User: How can an antibody grip a surface where exposed aromatic rings lie among acidic side chains? Covering the rings sheds water, but burying a charge without a partner is costly. The target is a CFEM domain-containing extracellular membrane protein from sordariomyceta.

Target: MKFIYFGILLAATTAYACGDNAYRCKNPDKSVSEEWDATHKICNNLKEDDCYCSHWAEYYCDPYGDNIQKFKDQCEDQGENWYWNEC

Starting antibody Fv: VH: QVQLVQSGAEVKKPGSSVKVSCKASGYTFTDYPISWVRQAPGQGLEYLGIINLENLRTNYNEKFKGRVTITADKSTSTAYMELSSLRSEDTAVYYCARWFESESPKVDKSDVWGQGTMVTVSS VL: DVVMTQSPLSLPVTLGQPASISCRSSQSLSRSNGNDSLYWFQQRPGQSPRRLIYKASNLDSGVPDRFSGSGSGTDFTLKISRVEAEDVGVYYCMQRHDGPDTFGQGTKLEIK

Here is the predicted structure of the unmutated complex.
Amino acid sequence: MKFIYFGILLAATTAYACGDNAYRCKNPDKSVSEEWDATHKICNNLKEDDCYCSHWAEYYCDPYGDNIQKFKDQCEDQGENWYWNEC
Amino acid sequence: QVQLVQSGAEVKKPGSSVKVSCKASGYTFTDYPISWVRQAPGQGLEYLGIINLENLRTNYNEKFKGRVTITADKSTSTAYMELSSLRSEDTAVYYCARWFESESPKVDKSDVWGQGTMVTVSS
Amino acid sequence: DVVMTQSPLSLPVTLGQPASISCRSSQSLSRSNGNDSLYWFQQRPGQSPRRLIYKASNLDSGVPDRFSGSGSGTDFTLKISRVEAEDVGVYYCMQRHDGPDTFGQGTKLEIK
């Protein structure tokens, strides 16, 4: 789907600083961009927010409750060599 | 073998800038961030900042924000730290380091440090 | 910034005897997931630092098992069960919980 400008500027959302339970999908065979695409897709599907992790200078998912384990599981379910890391 | 090799010692005047290089070898440069830490003579360690080497985002210790700039060149697998407006108290050994931690048993968690670069700021 | 306070600052030890180094933080380093963001580093004379312990109690790869870390919250301890000549150096704790990473002042371990 092409990005089409509709004459309305969308408000930019700014990621807040990560807390204690922020996670990111990781794969040593993938780029940081590919890891983020996986992280962001899973995070959005769980209806959770992004946050910025200053410890690693990177964006993470900030899941809550049962979604913490669901995020971790869905990272690993993507296939061989997928895991997760915490902020 | 995984290695970080830093540029040589520097002697600088107050008010000038220094740029220290940190060349990585033996691994995929963009897979790990690089942090910078310094150690003044006879003193402990002090964190300067970090760079994510895929996206080149940085985070700096606020104490040095405005004076420290961390950059990288992916084509040469080299990270750089530049410190401006030098003062005598900036005299220190500057280290680059790659370290990583994970809860996963699938990931090598070894740290790697450069050999250090002595920067002397003399008035 | 989180202040990290080590004791003792100087630690003479007889070869083969245990050693213990204390680290206290100005605020809790405990995360809600149960981990403590506390790290231990060793710097041998004339060398770069080397991480020994991550997240308070986990040994890094290649670190001898005579080293151990314990504690939580604000109080942490590094122990060496039997000191060897190669253990001479300065030991630092570091926190990675809040603000910039900050280190303790260091503990210089020497053989008596």

Expert: Every structure here is a model, and every binding outcome is predicted from those models rather than measured. H: and L: mark the binder's heavy and light chains, and target residues have no prefix. Numbering runs sequentially along each chain.

User: What does H:N55→R/H:E101→P/H:S102→D/H:E103→D do?

Expert: In CDR-H2, H:N55 hydrogen-bonds to E58. In CDR-H3, H:E101 touches W56 and bonds through its backbone to N85, H:S102 grazes the Y83–N85 strand, and H:E103 meets W84 near E86.

The variant comes out ahead in the prediction and becomes the parent, the design that further changes build on. H:P101 rests against W56 and H:D102 hydrogen-bonds to Y83, while H:R55 and H:D103 lack steady partners. The new bond and less repulsion from E86 may both help.

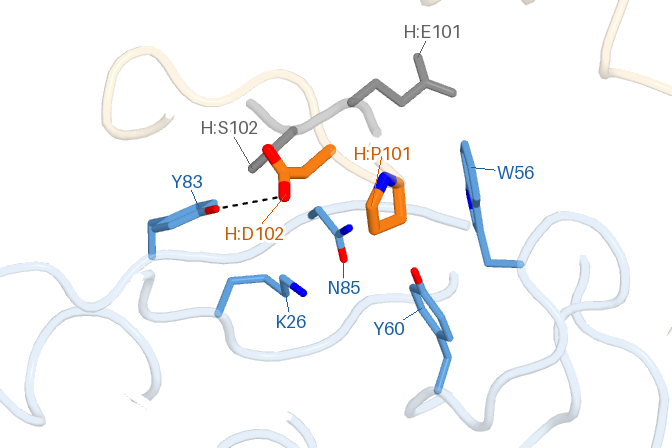
H:E101→P/H:S102→D near W56, Y83 and N85, with the old binder overlaid on the new pose, old side chains gray, new ones orange and target residues blue. Dashes in these pictures mark polar contacts in a single prediction; a bond that most other predictions lack is treated as absent in the text.

User: And H:D31→Y/H:R57→S/H:S104→R/L:R31→Y?

Expert: H:D31 skims S31 and V32, H:R57 touches Y59 and pairs with E58, and H:S104 meets Y83. L:R31 hydrogen-bonds to the D20 and C87 backbones.

This set comes out behind in the prediction. Salt bridges form from H:R104 to E76 and H:R55 to E58, but H:S57 leaves Y59, L:Y31 lacks the backbone bonds and H:K106 disengages. Those losses probably outweigh the gains.

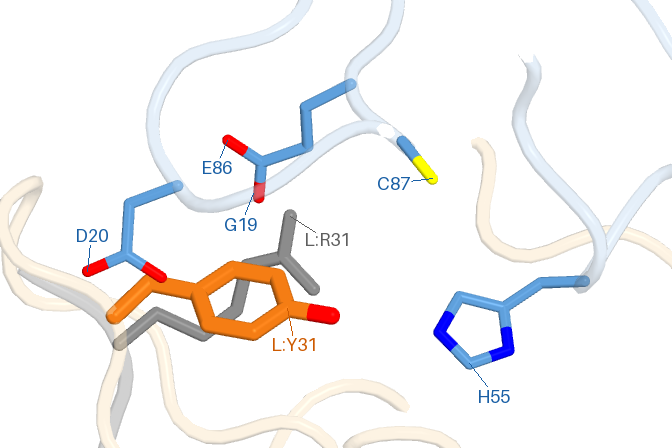
L:R31→Y beside D20, E86 and C87.

User: What about H:P101→L/H:K106→Q?

Expert: H:P101 lies against W56, while H:K106 touches N81 and Y83 and bonds to the W82 backbone. The prediction puts the pair behind. Leucine reaches both K26 and W56, but glutamine has no steady contact, which may be the cost.

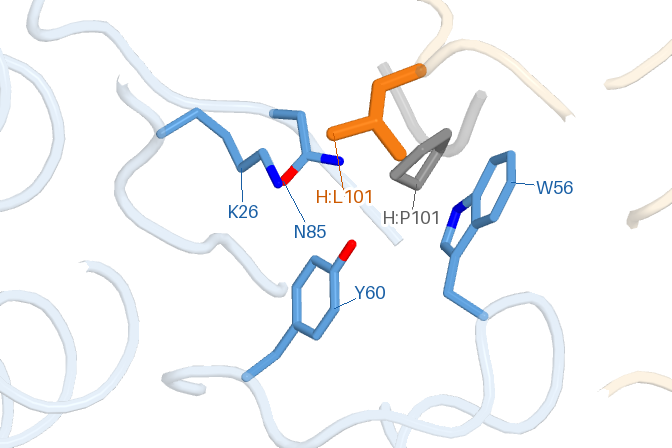
H:P101→L near K26 and W56.

User: How does H:R57→W/L:N33→R fare?

Expert: H:R57 lies along A57 and Y59 and pairs with E58, and L:N33 in CDR-L1 hydrogen-bonds to E86. The variant falls far behind in the prediction. It cannot be placed reliably, so its contacts are unknown. Either larger side chain might crowd its site.

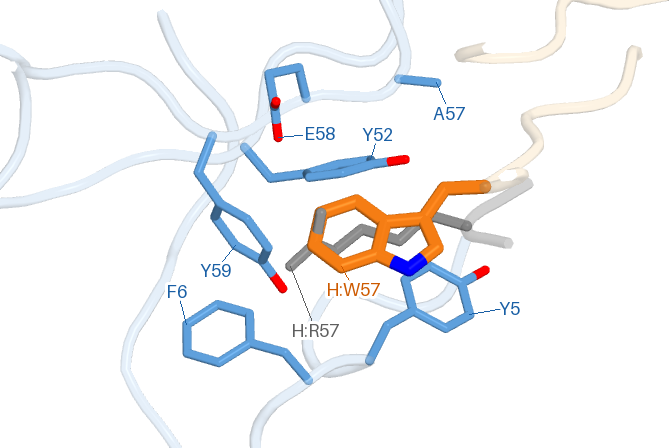
H:R57→W with Y52, E58 and Y59.

User: What happens with H:D31→K/L:R96→I?

Expert: H:D31 in CDR-H1 only brushes the target, and L:R96 in CDR-L3 touches H55 and W56.

This trial comes out ahead in the prediction, and both changes carry forward. H:K31 forms a salt bridge with E35, bonds to the N27 and K30 backbones and leans on P28. L:I96 keeps the H55 contact, and L:D101 gains a hydrogen bond there. The charge reversal plausibly helps, since carbonyls and a carboxylate suit an ammonium group, though its effect is not isolated.

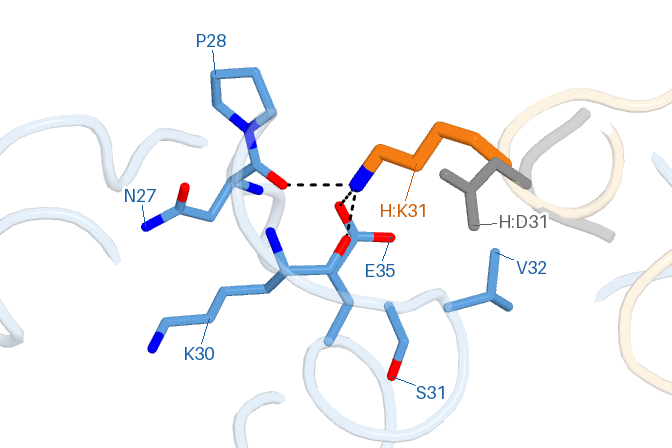
H:D31→K among N27, P28, K30 and E35.

User: And the exchange H:K31→R/L:R31→K?

Expert: H:K31 holds the network just described, while L:R31 bonds to the D20 and C87 backbones and pairs with E86. In the prediction, the exchange comes out behind. Both salt bridges survive, but H:R31 loses its backbone bonds and sits near positive K26, and L:K31 loses the D20 bond. Geometry seems to matter beyond charge.

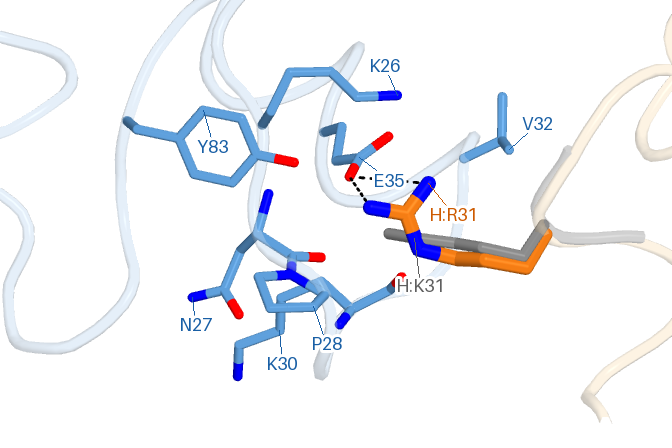
H:K31→R near K26, N27, K30 and E35.

User: What of H:N52→D/H:D102→N?

Expert: H:N52 hydrogen-bonds to E58 and the A57 backbone, and H:D102 to Y83 and N85. The prediction is about level, so the parent stays. H:D52 still touches A57 but puts its charge near E58, and H:N102 disengages. These contacts do not explain the tie.

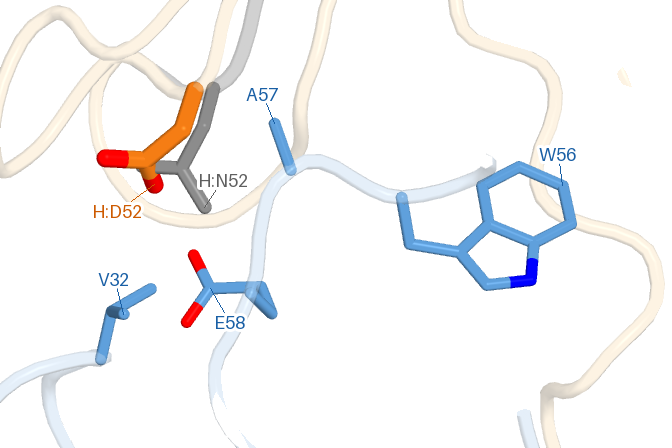
H:N52→D beside A57 and E58.

User: Where does H:N52→F/H:S104→G/L:R31→L/L:I96→T land?

Expert: H:N52 engages A57 and E58, H:S104 touches Y83, L:R31 holds D20, E86 and C87, and L:I96 meets H55. It lands far behind in the prediction, without a trustworthy arrangement of the complex. A ring at H:52 may be too bulky, and leucine cannot replace arginine's polar bonds.

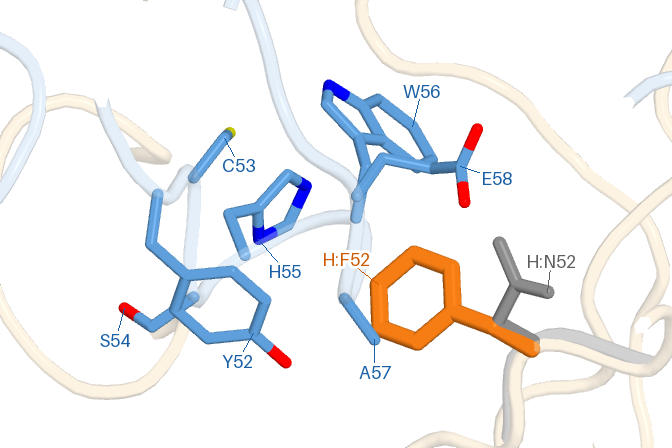
H:N52→F overlaid on the parent's pose, near W56, A57 and E58.

User: How about H:N52→Y/H:R57→Y/H:N59→S/H:K106→S?

Expert: H:N52 and H:R57 both engage E58, with the arginine also against Y52 and Y59. H:N59 bonds to the S54 backbone, and H:K106 to that of W82. The prediction leaves this variant far behind, its placement uncertain. The added rings might overfill the space beside CDR-H2, though the shortened side chains could also contribute.

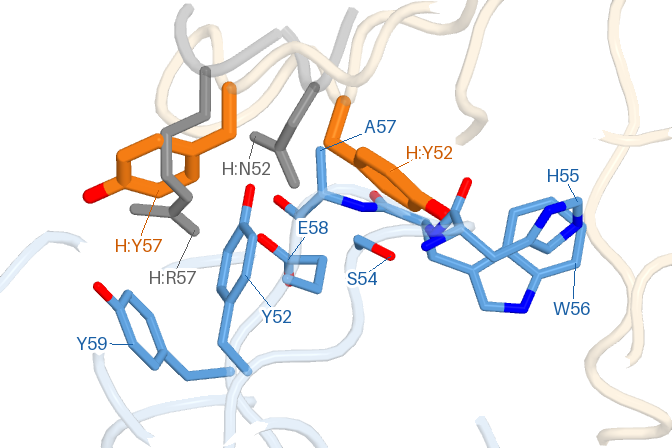
H:N52→Y/H:R57→Y overlaid on the parent's pose, near Y52, E58 and Y59.

User: And H:I50→Q/L:D101→Y?

Expert: H:I50 sits against W56, and L:D101 hydrogen-bonds to H55. The pair comes out far behind in the prediction, and no dependable complex emerges. An amide may cover the tryptophan poorly, or tyrosine may crowd H55.

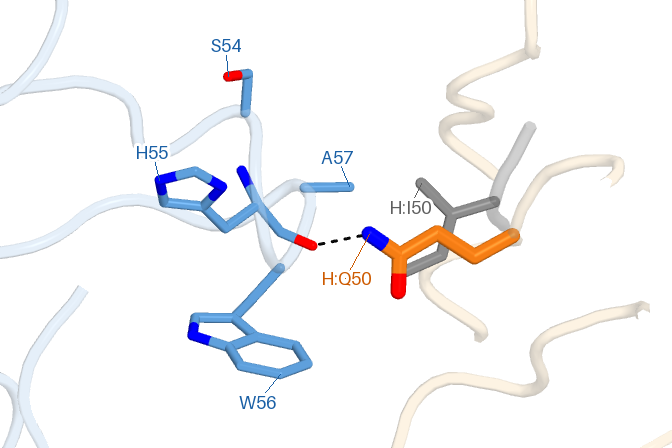
H:I50→Q beside H55 and W56.

User: What does L:I96→Y/L:D101→A do?

Expert: Both old residues meet H55, the aspartate through a hydrogen bond. The variant roughly ties in the prediction and is not kept. L:Y96 touches H55 and W56 and makes backbone-mediated bonds with H55, perhaps offsetting the bond that alanine gives up.

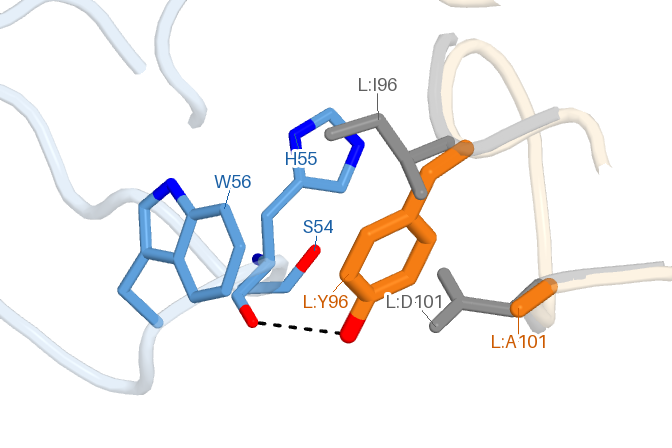
L:I96→Y/L:D101→A around S54, H55 and W56.

User: What about H:R57→L/H:P101→V?

Expert: H:R57 lies against Y52 and Y59 and pairs with E58, while H:P101 touches W56.

The prediction puts this pair ahead, making it the parent. H:L57 keeps both tyrosine contacts, while H:R55 takes over the E58 salt bridge and reaches W36. H:V101 bonds through its backbone to N85, although H:D102 and H:K106 each lose a bond. Leucine may supply the nonpolar surface the tyrosines need, and valine restores a backbone NH that proline lacks. Either could account for the gain.

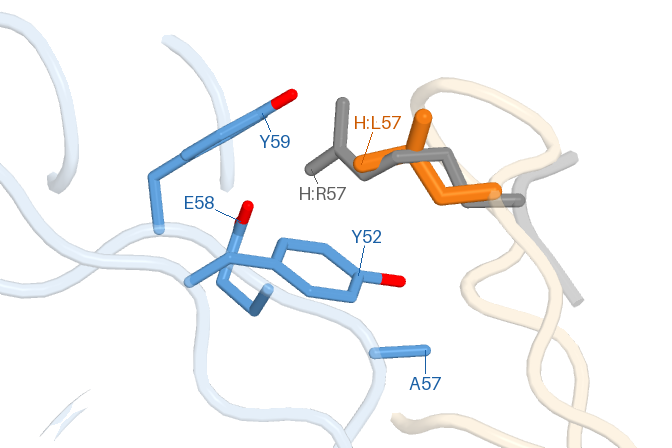
H:R57→L with Y52, E58 and Y59.

User: How does H:F100→V/H:V101→N/L:R31→N/L:Y39→I fare?

Expert: H:F100 touches W56 and N85, H:V101 bonds to N85, L:R31 engages D20 and E86, and L:Y39 grazes W56. The result is about even in the prediction, so the parent stands. H:V100 largely withdraws, but H:N101 meets W56 and bonds to K26, and L:N31 bonds to E86. The new contacts may balance the lost ones.

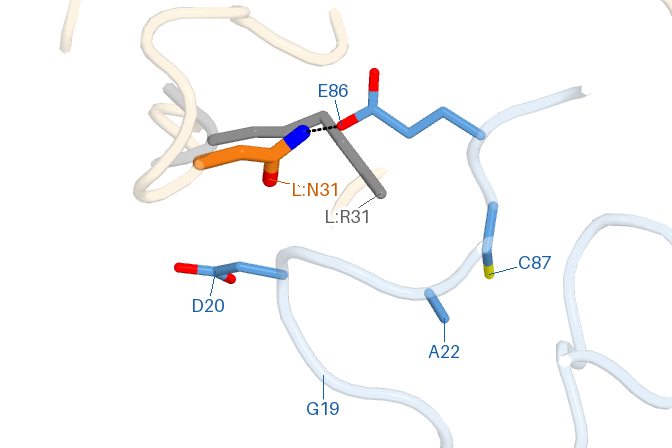
L:R31→N near D20 and E86.

User: And H:W99→S/L:K55→R?

Expert: H:W99 rests on W56, and L:K55 in CDR-L2 forms a salt bridge with E86. This trial comes out behind in the prediction. Arginine keeps the bridge and adds a bond to N85, whereas serine scarcely reaches W56, so lost aromatic contact is the likelier cause.

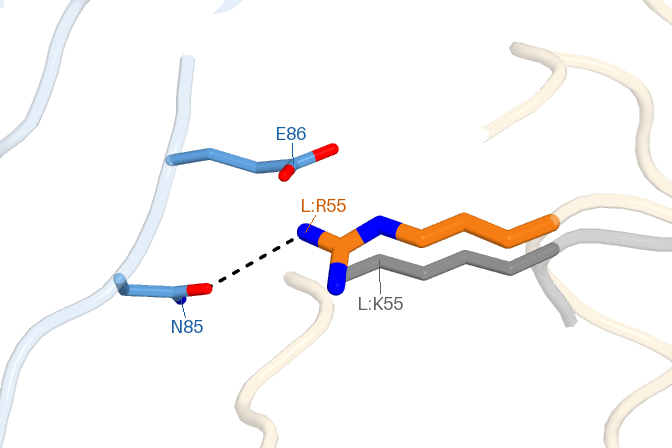
L:K55→R beside N85 and E86.

User: What happens with H:E54→Y/H:S104→E?

Expert: H:E54 touches V32 and hydrogen-bonds to S33 on a helix, and H:S104 meets Y83. The pair finishes behind in the prediction. Both new residues keep those neighbours, but the S33 bond disappears, as do the contacts of H:R55 with W36 and H:T58 with Y52. This suggests a less well seated CDR-H2.

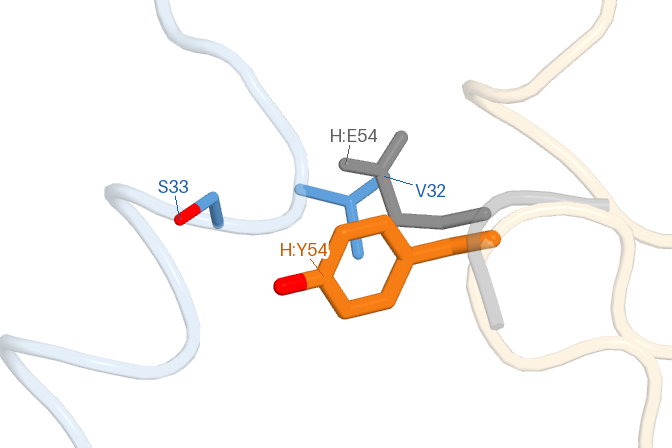
H:E54→Y beside V32 and S33.

User: Which design is best overall, and what does this target want?

Expert: The current parent, carrying H:D31→K/H:N55→R/H:R57→L/H:E101→V/H:S102→D/H:E103→D/L:R96→I, comes out far ahead of the start in the prediction, with a confidently modelled interface.

Its sequence: VH: QVQLVQSGAEVKKPGSSVKVSCKASGYTFTKYPISWVRQAPGQGLEYLGIINLERLLTNYNEKFKGRVTITADKSTSTAYMELSSLRSEDTAVYYCARWFVDDSPKVDKSDVWGQGTMVTVSS VL: DVVMTQSPLSLPVTLGQPASISCRSSQSLSRSNGNDSLYWFQQRPGQSPRRLIYKASNLDSGVPDRFSGSGSGTDFTLKISRVEAEDVGVYYCMQIHDGPDTFGQGTKLEIK

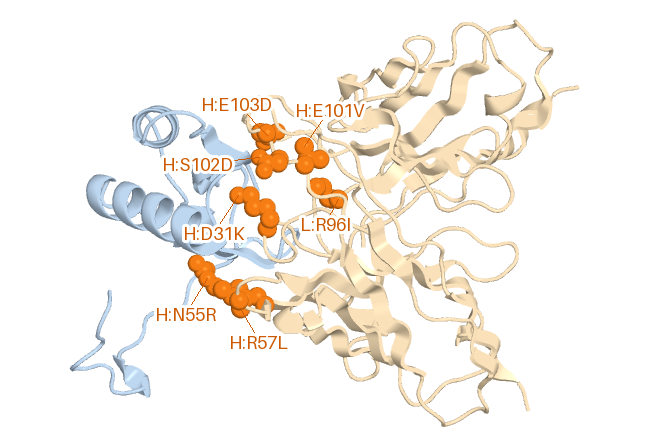
The whole final complex, with the target pale blue, the binder pale orange and side chains that differ from the start as orange spheres.

Because the changes come in groups, preferences at single positions are inferences. The predictions favor nonpolar cover for the target's rings: H:I50, H:W99 and H:F100 around W56, and H:L57 against Y52 and Y59. They also favor positive partners for its acids: H:K31 for E35, H:R55 for E58, and L:K55 with polar CDR-L1 side chains for E86. L:96 tolerates isoleucine or tyrosine, and H:100 can shrink, in each case alongside other changes.

The predictions argue against aromatic bulk at H:52, H:54 and H:57, a polar replacement for H:I50 or H:W99, and treating lysine and arginine as interchangeable where they bond to the target's backbone.